How can a protein grip a surface where positive charges crowd around a few hydrophobic side chains? That is the problem posed by this site on a CsgH-like domain-containing protein from Methylorubrum. Built mostly of β-strands, it is rich in arginines, which are costly to pull out of water.

Target sequence: MPADLPPPPLACSLSEHRAGMQVEILAEIRANSVQRGLYRLRVMKDGPSGRTQVSQQAAFSLEPGAVARMHRVSLSMERQARYRAVLIVEAGDQATYRCERSGPEAADPL

Starting binder, a nanobody: QVQLVESGGGLVQVGGSLRLSCVVSGSSFSDGDIGWYRQAPGKRREMVADIVFGIIIRYAGSVKGRFTISRDNAKKTSYLQMNNVKPEDTGVYYCRLASLWDYWGQGTQVTVSS

Predicted complex (target, then binder):
């Protein structure tokens, strides 16, 4: 049941999922109205084994209630490695949205 | 070692203009997203403007149409042109370079007087 007022017709998110020795980054765009635009995703990783940058960009077109999921970005997370992901969403003539996430999240402290 | 040094702050009359500069030293300028944030007394630091992926410019709604961010890659410098300033623009303005890590300057005070 939606409880929110719809002042953001569009929302973006970045999530991190651990998959063994790798970290997967998933980027999503959710629409509360018809939305068209472009997205750009940049994921930077640096660590003892080197630096990597992955970039994706594409157009999207969403109906209300739809979710666009970008291709997962898989990163090897050796000890002391870190990443930052930035997602920019340009929807029509609306504001440009920025979502960001850094990690990995702290190793499970328990 | 990355350092960010802001300059150009000061006292400015309501409706006036001021230009802030941020000089970045070190090797990271072209790797990151350059931006300007501000903090009023008793408030959280908020984004004012940034340049993302080298070409995408964003503004907070409260400054859109009045402020302009730019960069000079040869000088490793970002500028914030502040026009038609309002009392709510008073605060400490910080330059941010957001690459793998966040780098912040020490800030420059802007005070808008009536």
């Amino acid at each position: 049941m939606p409880a929110d007022l719809p002042p953001p017709p569009l929302a973006c998110s970045l999530s991190e999922h651990r998959a063994g020795m790798q970290v997967e980054i998933l980027a999503e765009i959710r629409a509360n109205s018809v939305q068209r635009g472009l997205y750009r995703l940049r994921v930077m990783k640096d660590g003892p084994s080197g630096r990597t940058q992955v970039s994706q960009q594409a157009a999207f077109s969403l109906e209300p209630g739809a979710v666009a999921r970008m291709h997962r970005v898989s990163l090897s997370m050796e000890r002391q490695a870190r990443y930052r992901a930035v997602l920019i969403v340009e929807a029509g003539d609306q504001a440009t949205y920025r979502c960001e996430r850094s990690g990995p999240e702290a190793a499970d402290p328990l | 070692q990355v350092q960010l040094v802001e300059s150009g702050g000061g006292l400015v009359q309501v409706g006036g203009s001021l230009r802030l500069s941020c000089v970045v030293s070190g090797s990271s300028f072209s790797d990151g997203d350059i931006g300007w944030y501000r903090q009023a007394p008793g408030k959280r630091r908020e984004m004012v403007a940034d340049i993302v992926f080298g070409i995408i410019i964003r503004y907070a709604g409260s400054v859109k149409g009045r402020f302009t961010i730019s960069r000079d890659n040869a000088k490793k410098t970002s500028y914030l042109q502040m026009n038609n300033v309002k009392p709510e623009d008073t605060g400490v303005y910080y330059c941010r370079l957001a690459s793998l890590w966040d780098y912040w300057g020490q800030g420059t005070q802007v005070t808008v007087s009536s």

Every structure and binding outcome here is computed rather than measured. Residues are numbered sequentially along each chain, not by an antibody convention, and the binding loops are called CDR1, CDR2 and CDR3. Each variant is made from, and compared with, the parent sequence, meaning the best design so far.

## Variant 1

Q: Would Arg96 to Lys with Leu100 to Tyr hurt the binder's grip on the target?

A: No, predicted binding holds about steady, and the parent sequence stays. In CDR3, Tyr100 keeps leucine's contact with target Asp46 but trades Arg82 and Tyr83 for Met44, Lys45 and Arg51. Binder Trp101 gains a hydrogen bond to target Asp46. Lys96 gives up a salt bridge to target Glu100 but escapes the like charges of Arg84 and Arg98, while binder Asp33 and Asp50 lose their bridges to target Arg98. Gains and losses may cancel.

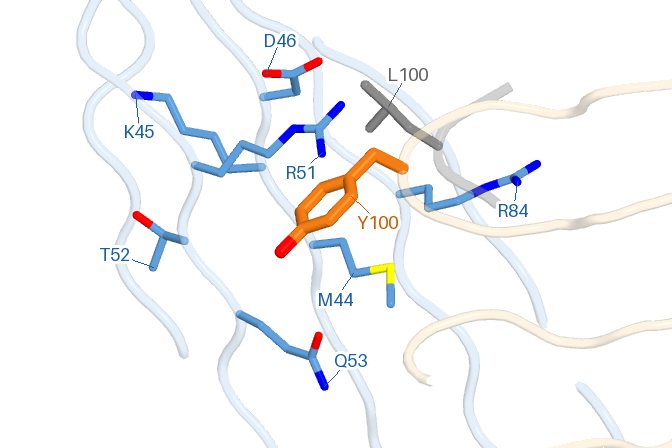
Leu100 to Tyr, with the old side chain gray, the new one orange, and target residues including Met44, Asp46 and Arg51 blue. Throughout, dashed lines are the polar contacts of just the one model drawn; the text counts only contacts that most of the models share.

## Variant 2

Q: What do Ile55 to Asp and Leu100 to Tyr do to affinity?

A: They raise predicted affinity, and both enter the parent sequence. In CDR2, Ile55 only grazes target Arg40, whereas Asp55 forms a salt bridge with it. Tyr100 and Trp101 repeat their contacts from variant 1. The new charge pair is a plausible source of the gain, although neither substitution is tested alone.

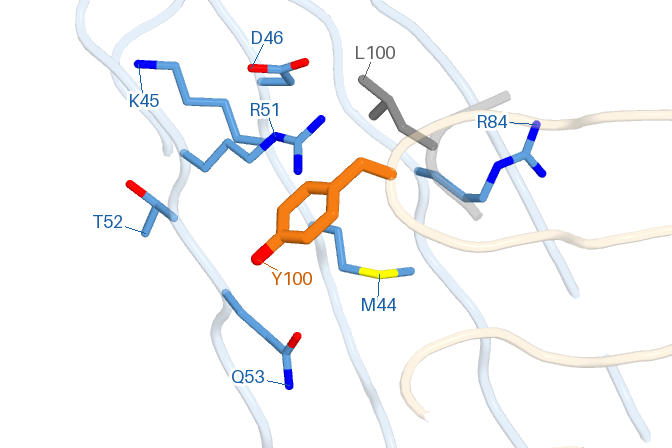
Leu100 to Tyr beside target Met44, Lys45, Asp46 and Arg51.

## Variant 3

Q: How would binding shift if the binder took on Trp101 to Tyr?

A: It is predicted to stay much the same, so Trp101 remains. Either CDR3 ring lies against target Arg82 and hydrogen-bonds to Asp46, suggesting that both polar aromatics can do this job.

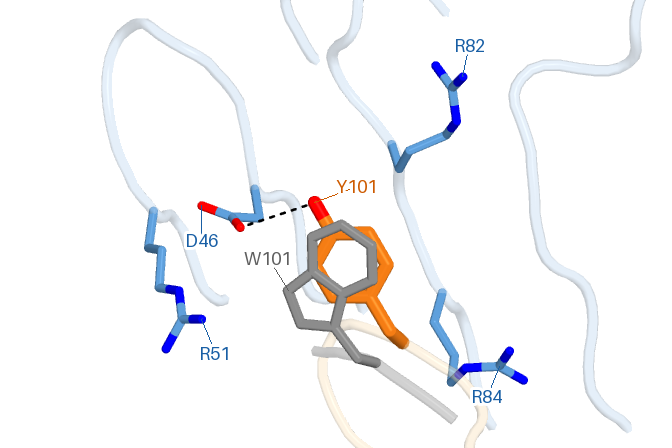
Trp101 to Tyr near target Asp46 and Arg82.

## Variant 4

Q: If the binder carried Asp31 to Trp, Arg58 to Asp and Trp101 to Glu, would binding get stronger?

A: No, predicted binding weakens greatly, and the binder cannot be placed reliably. In the parent sequence, Asp31 has no stable partner, Arg58 rests against target Thr96 and Arg98, and Trp101 engages target Asp46 and Arg82. Glu101 would replace a ring with a negative charge near that aspartate, a possible penalty that cannot be separated from the other changes.

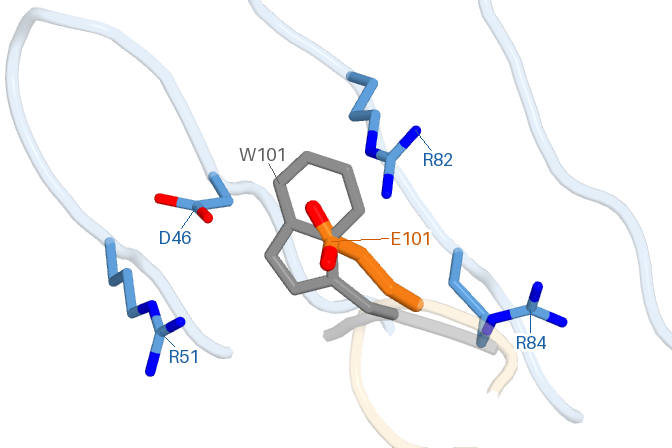
Trp101 to Glu, overlaid on the parent's pose, near target Asp46 and Arg82.

## Variant 5

Q: Would Asp33 to Tyr, Asp50 to Arg and Arg96 to Gln hurt the binder's grip?

A: Yes, modelled binding is far weaker, with no dependable arrangement of the complex. All three original residues form salt bridges: Asp33 with target Arg42 and Arg98, Asp50 with target Arg98, and Arg96 with target Glu100. Removing these pairs while adding a positive charge at position 50 probably spoils the electrostatic match.

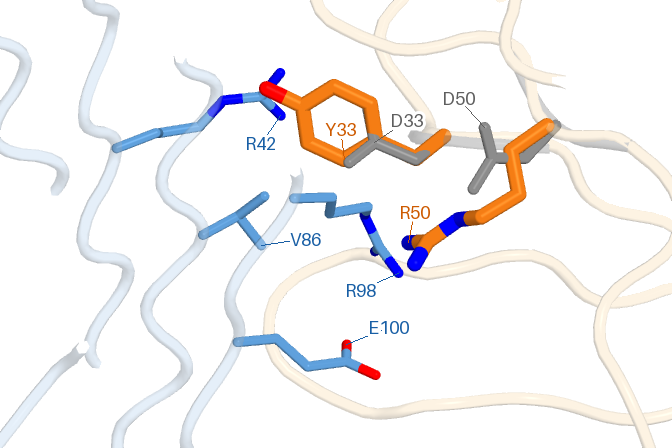
Asp33 to Tyr and Asp50 to Arg, overlaid on the parent's pose, near target Arg42 and Arg98.

## Variant 6

Q: What happens to affinity with Asp33 to Glu, Ser99 to Ala and Tyr100 to Trp?

A: Predicted affinity falls sharply, and the binder's position becomes uncertain. Glu33 keeps the charge that pairs with target Arg42 and Arg98 but lengthens its reach. Ala99 drops a hydroxyl where serine skims target Met44 and Arg84, and Trp100 adds bulk near target Met44 and Asp46. Poor fit is possible, but no contacts identify the cause.

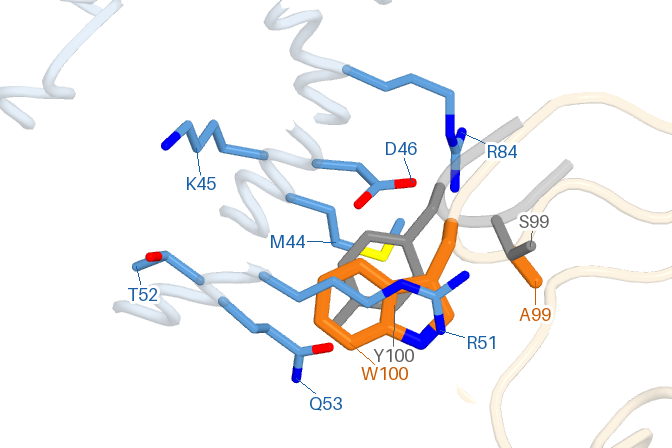
Tyr100 to Trp and Ser99 to Ala near target Met44, Asp46 and Arg84.

## Variant 7

Q: How would binding respond to Ile56 to Ala and Arg96 to Tyr?

A: It is expected to weaken greatly, and no trustworthy complex emerges. Alanine lacks most of the hydrocarbon that Ile56 lays against target Arg40 and Ile88, and tyrosine cannot reproduce binder Arg96's salt bridge to target Glu100. Either change could contribute.

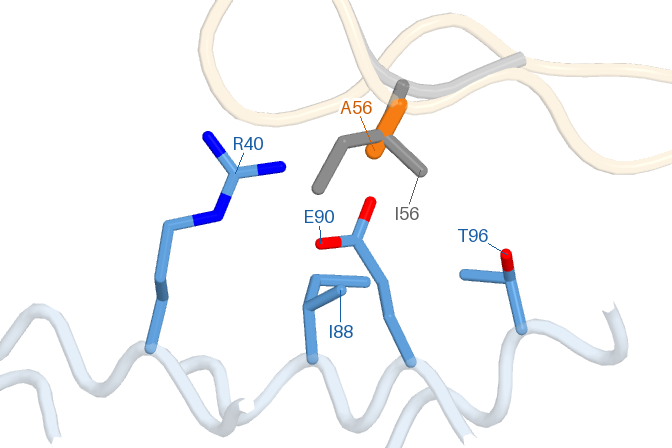
Ile56 to Ala near target Arg40 and Ile88.

## Variant 8

Q: If the binder carried Ala98 to Arg, Tyr100 to Val and Asp102 to Glu, would it bind more strongly?

A: Yes, predicted binding strengthens, and all three CDR3 substitutions join the parent sequence. Where alanine has no lasting contact, binder Arg98 lies along target Arg84 despite their like charges, makes a backbone hydrogen bond with it, and hydrogen-bonds to target Ser102. Val100 retains target Met44, Lys45 and Asp46 while exchanging Arg51 for Arg82 and Tyr83.

The binder also shifts. Its Glu102 lets go of target Arg84, which now pairs with binder Asp33, and its Arg96 loses target Glu100. The added packing and hydrogen bonds may outweigh these losses, but credit belongs to the set.

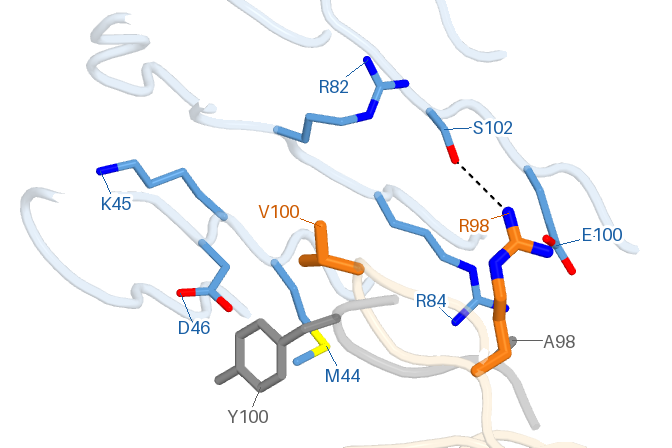
Tyr100 to Val and Ala98 to Arg near target Met44, Arg82, Arg84 and Ser102.

## Variant 9

Q: Would Ser28 to Thr, Phe53 to Leu and Asp55 to Ser loosen the binder's hold?

A: Yes, they are predicted to weaken binding. Position 28 hardly reaches target Arg51 either way. Leu53 meets the same target residues as phenylalanine (Arg40, Arg42, Val86 and Ile88) but has no flat ring, and Ser55 reduces the salt bridge with target Arg40 to a hydrogen bond. The two CDR2 changes seem the likelier causes.

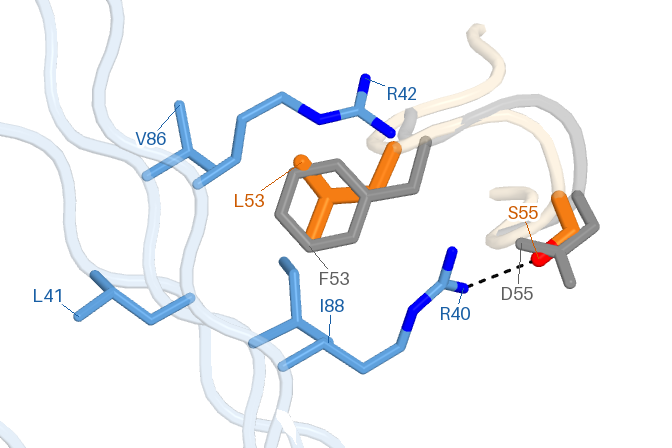
Phe53 to Leu and Asp55 to Ser near target Arg40, Arg42, Val86 and Ile88.

## Variant 10

Q: What do Val52 to Trp and Asp55 to Tyr do to affinity?

A: They greatly reduce predicted affinity. Trp52 still touches target Ile88 and Arg98. Tyr55 packs against target Arg40 and hydrogen-bonds to it and Glu90, but forfeits the salt bridge. Bridges from binder Asp33 to target Arg42 and binder Asp50 to target Arg98 also vanish, so the larger rings may disturb neighboring charge pairs.

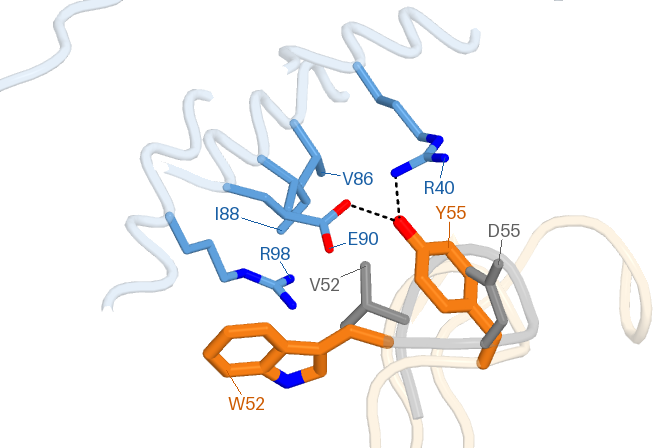
Val52 to Trp and Asp55 to Tyr near target Arg40, Ile88, Glu90 and Arg98.

## Variant 11

Q: How would binding shift with Asp55 to Arg and Ile56 to Leu?

A: It is computed to become far weaker. Arg55 confronts target Arg40 with a like charge, while Leu56 keeps target Ile88 but leaves Arg40 for Thr96. Turning attraction into repulsion is the simplest explanation, though altered packing may contribute.

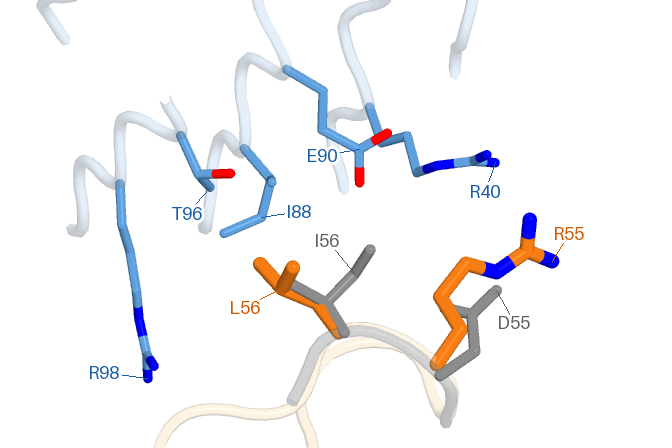
Ile56 to Leu and Asp55 to Arg near target Arg40, Ile88 and Thr96.

## Variant 12

Q: Would a binder carrying Ser27 to Gln, Ser99 to Tyr and Val100 to Gln bind more tightly?

A: No, predicted binding is much weaker, and the complex has no reliable geometry. In the parent sequence, Ser27 makes no consistent contact, while Ser99 touches target Met44 and has a backbone hydrogen bond with Arg84. Tyr99 might crowd that close approach, and polar Gln100 might suit valine's packing site poorly.

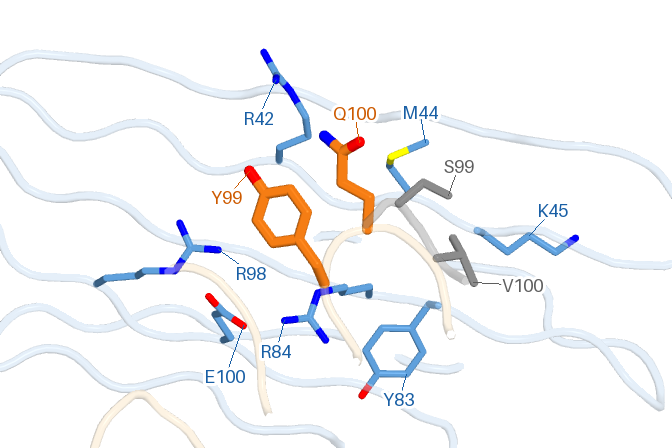
Val100 to Gln and Ser99 to Tyr near target Met44, Tyr83 and Arg84.

## Variant 13

Q: Would Asp33 to Ser hurt the binder's grip?

A: Yes, predicted binding suffers severely, leaving no convincing placement. In CDR1 of the parent sequence, Asp33 bridges target Arg42 and Arg84, which a short, neutral serine cannot do. This lone substitution shows that the position matters, probably because its carboxylate offsets the clustered arginines.

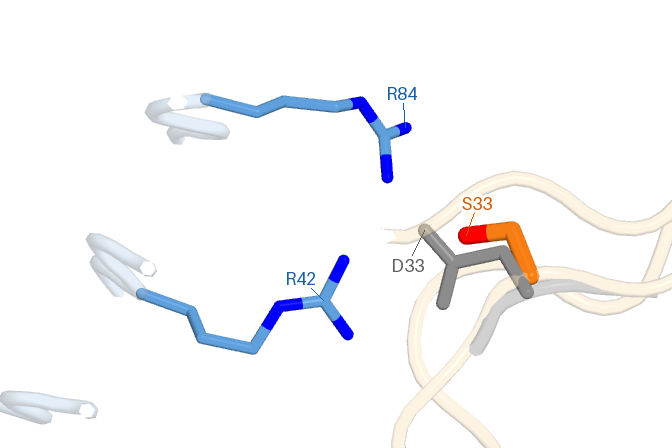
Asp33 to Ser, overlaid on the parent's pose, near target Arg42 and Arg84.

## Variant 14

Q: What does Val52 to Gln do to affinity?

A: It lowers predicted affinity. Valine sits against target Ile88 and Arg98, whereas glutamine only brushes the latter. Binder Asp33, Asp50 and Asp55 lose bridges to target Arg42, Arg98 and Arg40, respectively. Binder Asp33 picks up target Arg98, and CDR1 gains backbone hydrogen bonds to target Arg42, apparently without making up the loss. A compact hydrophobic residue may help seat CDR2.

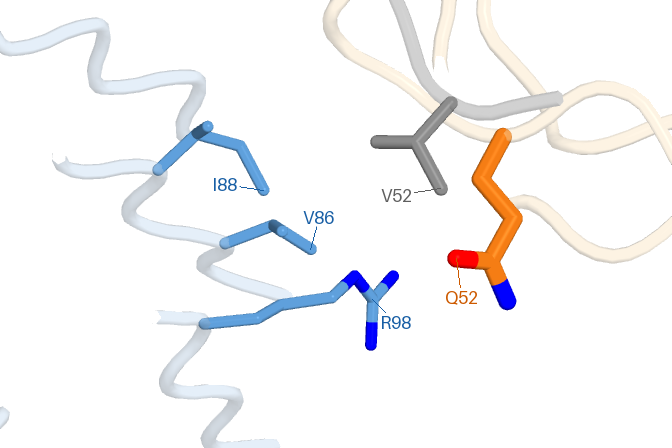
Val52 to Gln near target Val86, Ile88 and Arg98.

## Variant 15

Q: How would binding shift if the binder took on Arg58 to Leu?

A: It is predicted to strengthen, and Leu58 enters the parent sequence. This CDR2 leucine keeps the contact with target Arg98 and adds Thr96. Preserving packing while removing a repelling charge probably explains the gain, which comes even though binder Asp33 loses its bridge to target Arg42.

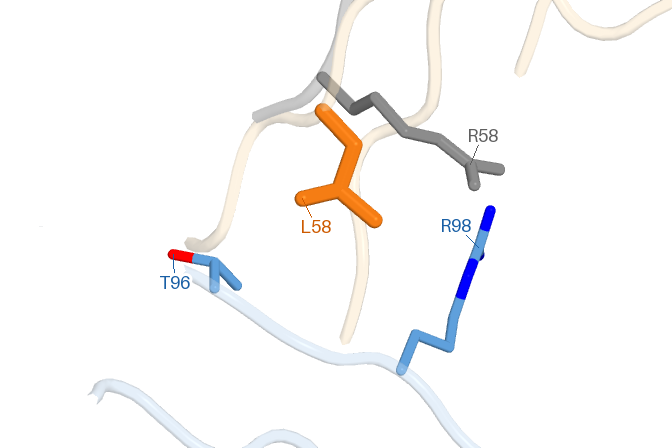
Arg58 to Leu beside target Thr96 and Arg98.

## Variant 16

Q: If the binder carried Leu58 to Gly and Arg96 to Leu, would binding get stronger?

A: No, modelled binding weakens instead. Gly58 has no side chain to cover target Thr96 and Arg98. Leu96 removes a like charge near target Arg84 and Arg98 but finds no steady partner. Binder Asp33 regains target Arg42, and binder Arg98 swaps its hydrogen bond to target Ser102 for a bridge to Glu100. Lost packing may outweigh the improved charge balance, though neither substitution is isolated.

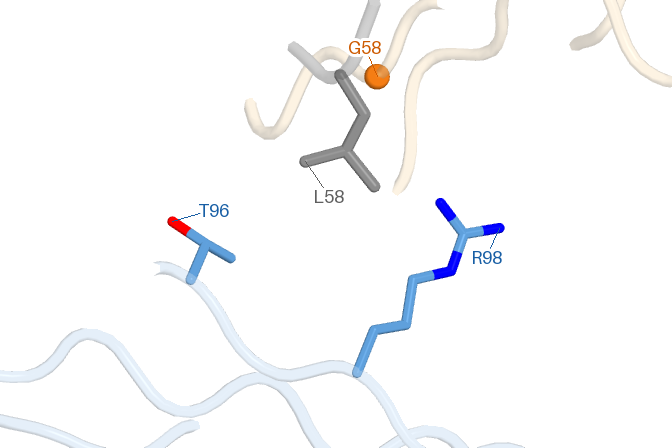
Leu58 to Gly beside target Thr96 and Arg98.

## What the target asks of a binder

Variant 15 is the best design overall, predicted to bind far better than the start through a confidently modelled interface. It carries Ile55 to Asp, Arg58 to Leu, Ala98 to Arg, Leu100 to Val and Asp102 to Glu.

Final sequence: QVQLVESGGGLVQVGGSLRLSCVVSGSSFSDGDIGWYRQAPGKRREMVADIVFGDIILYAGSVKGRFTISRDNAKKTSYLQMNNVKPEDTGVYYCRLRSVWEYWGQGTQVTVSS

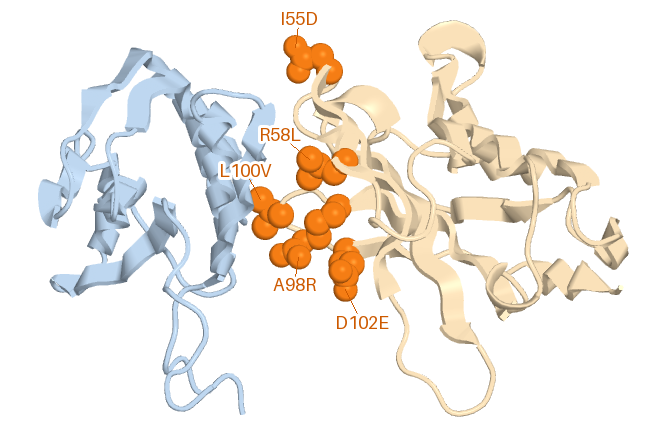
The final complex, with the target pale blue, the binder pale orange, and side chains that differ from the start as orange spheres.

The predictions favor aspartates at binder positions 33, 50 and 55, facing target Arg84, Arg98 and Arg40, with the clearest evidence for Asp33. Alongside them they favor hydrophobic packing: compact Val52, aromatic Phe53 and branched Ile56 around target Ile88, and uncharged Leu58 over target Thr96 and Arg98.

In CDR3, the favored combination has binder Arg98 along target Arg84, a small Ser99, Val100 against target Met44 and Tyr83, and a hydrogen-bonding aromatic at 101 beside target Asp46 and Arg82. Much of this support comes from grouped substitutions.

The predictions argue against removing the aspartates, making position 52 bulky or polar, placing positive charge at 55 or 58, and trimming away the side chains at 56 or 58. Negative charge appears useful where it meets a particular arginine and leaves the surrounding packing intact.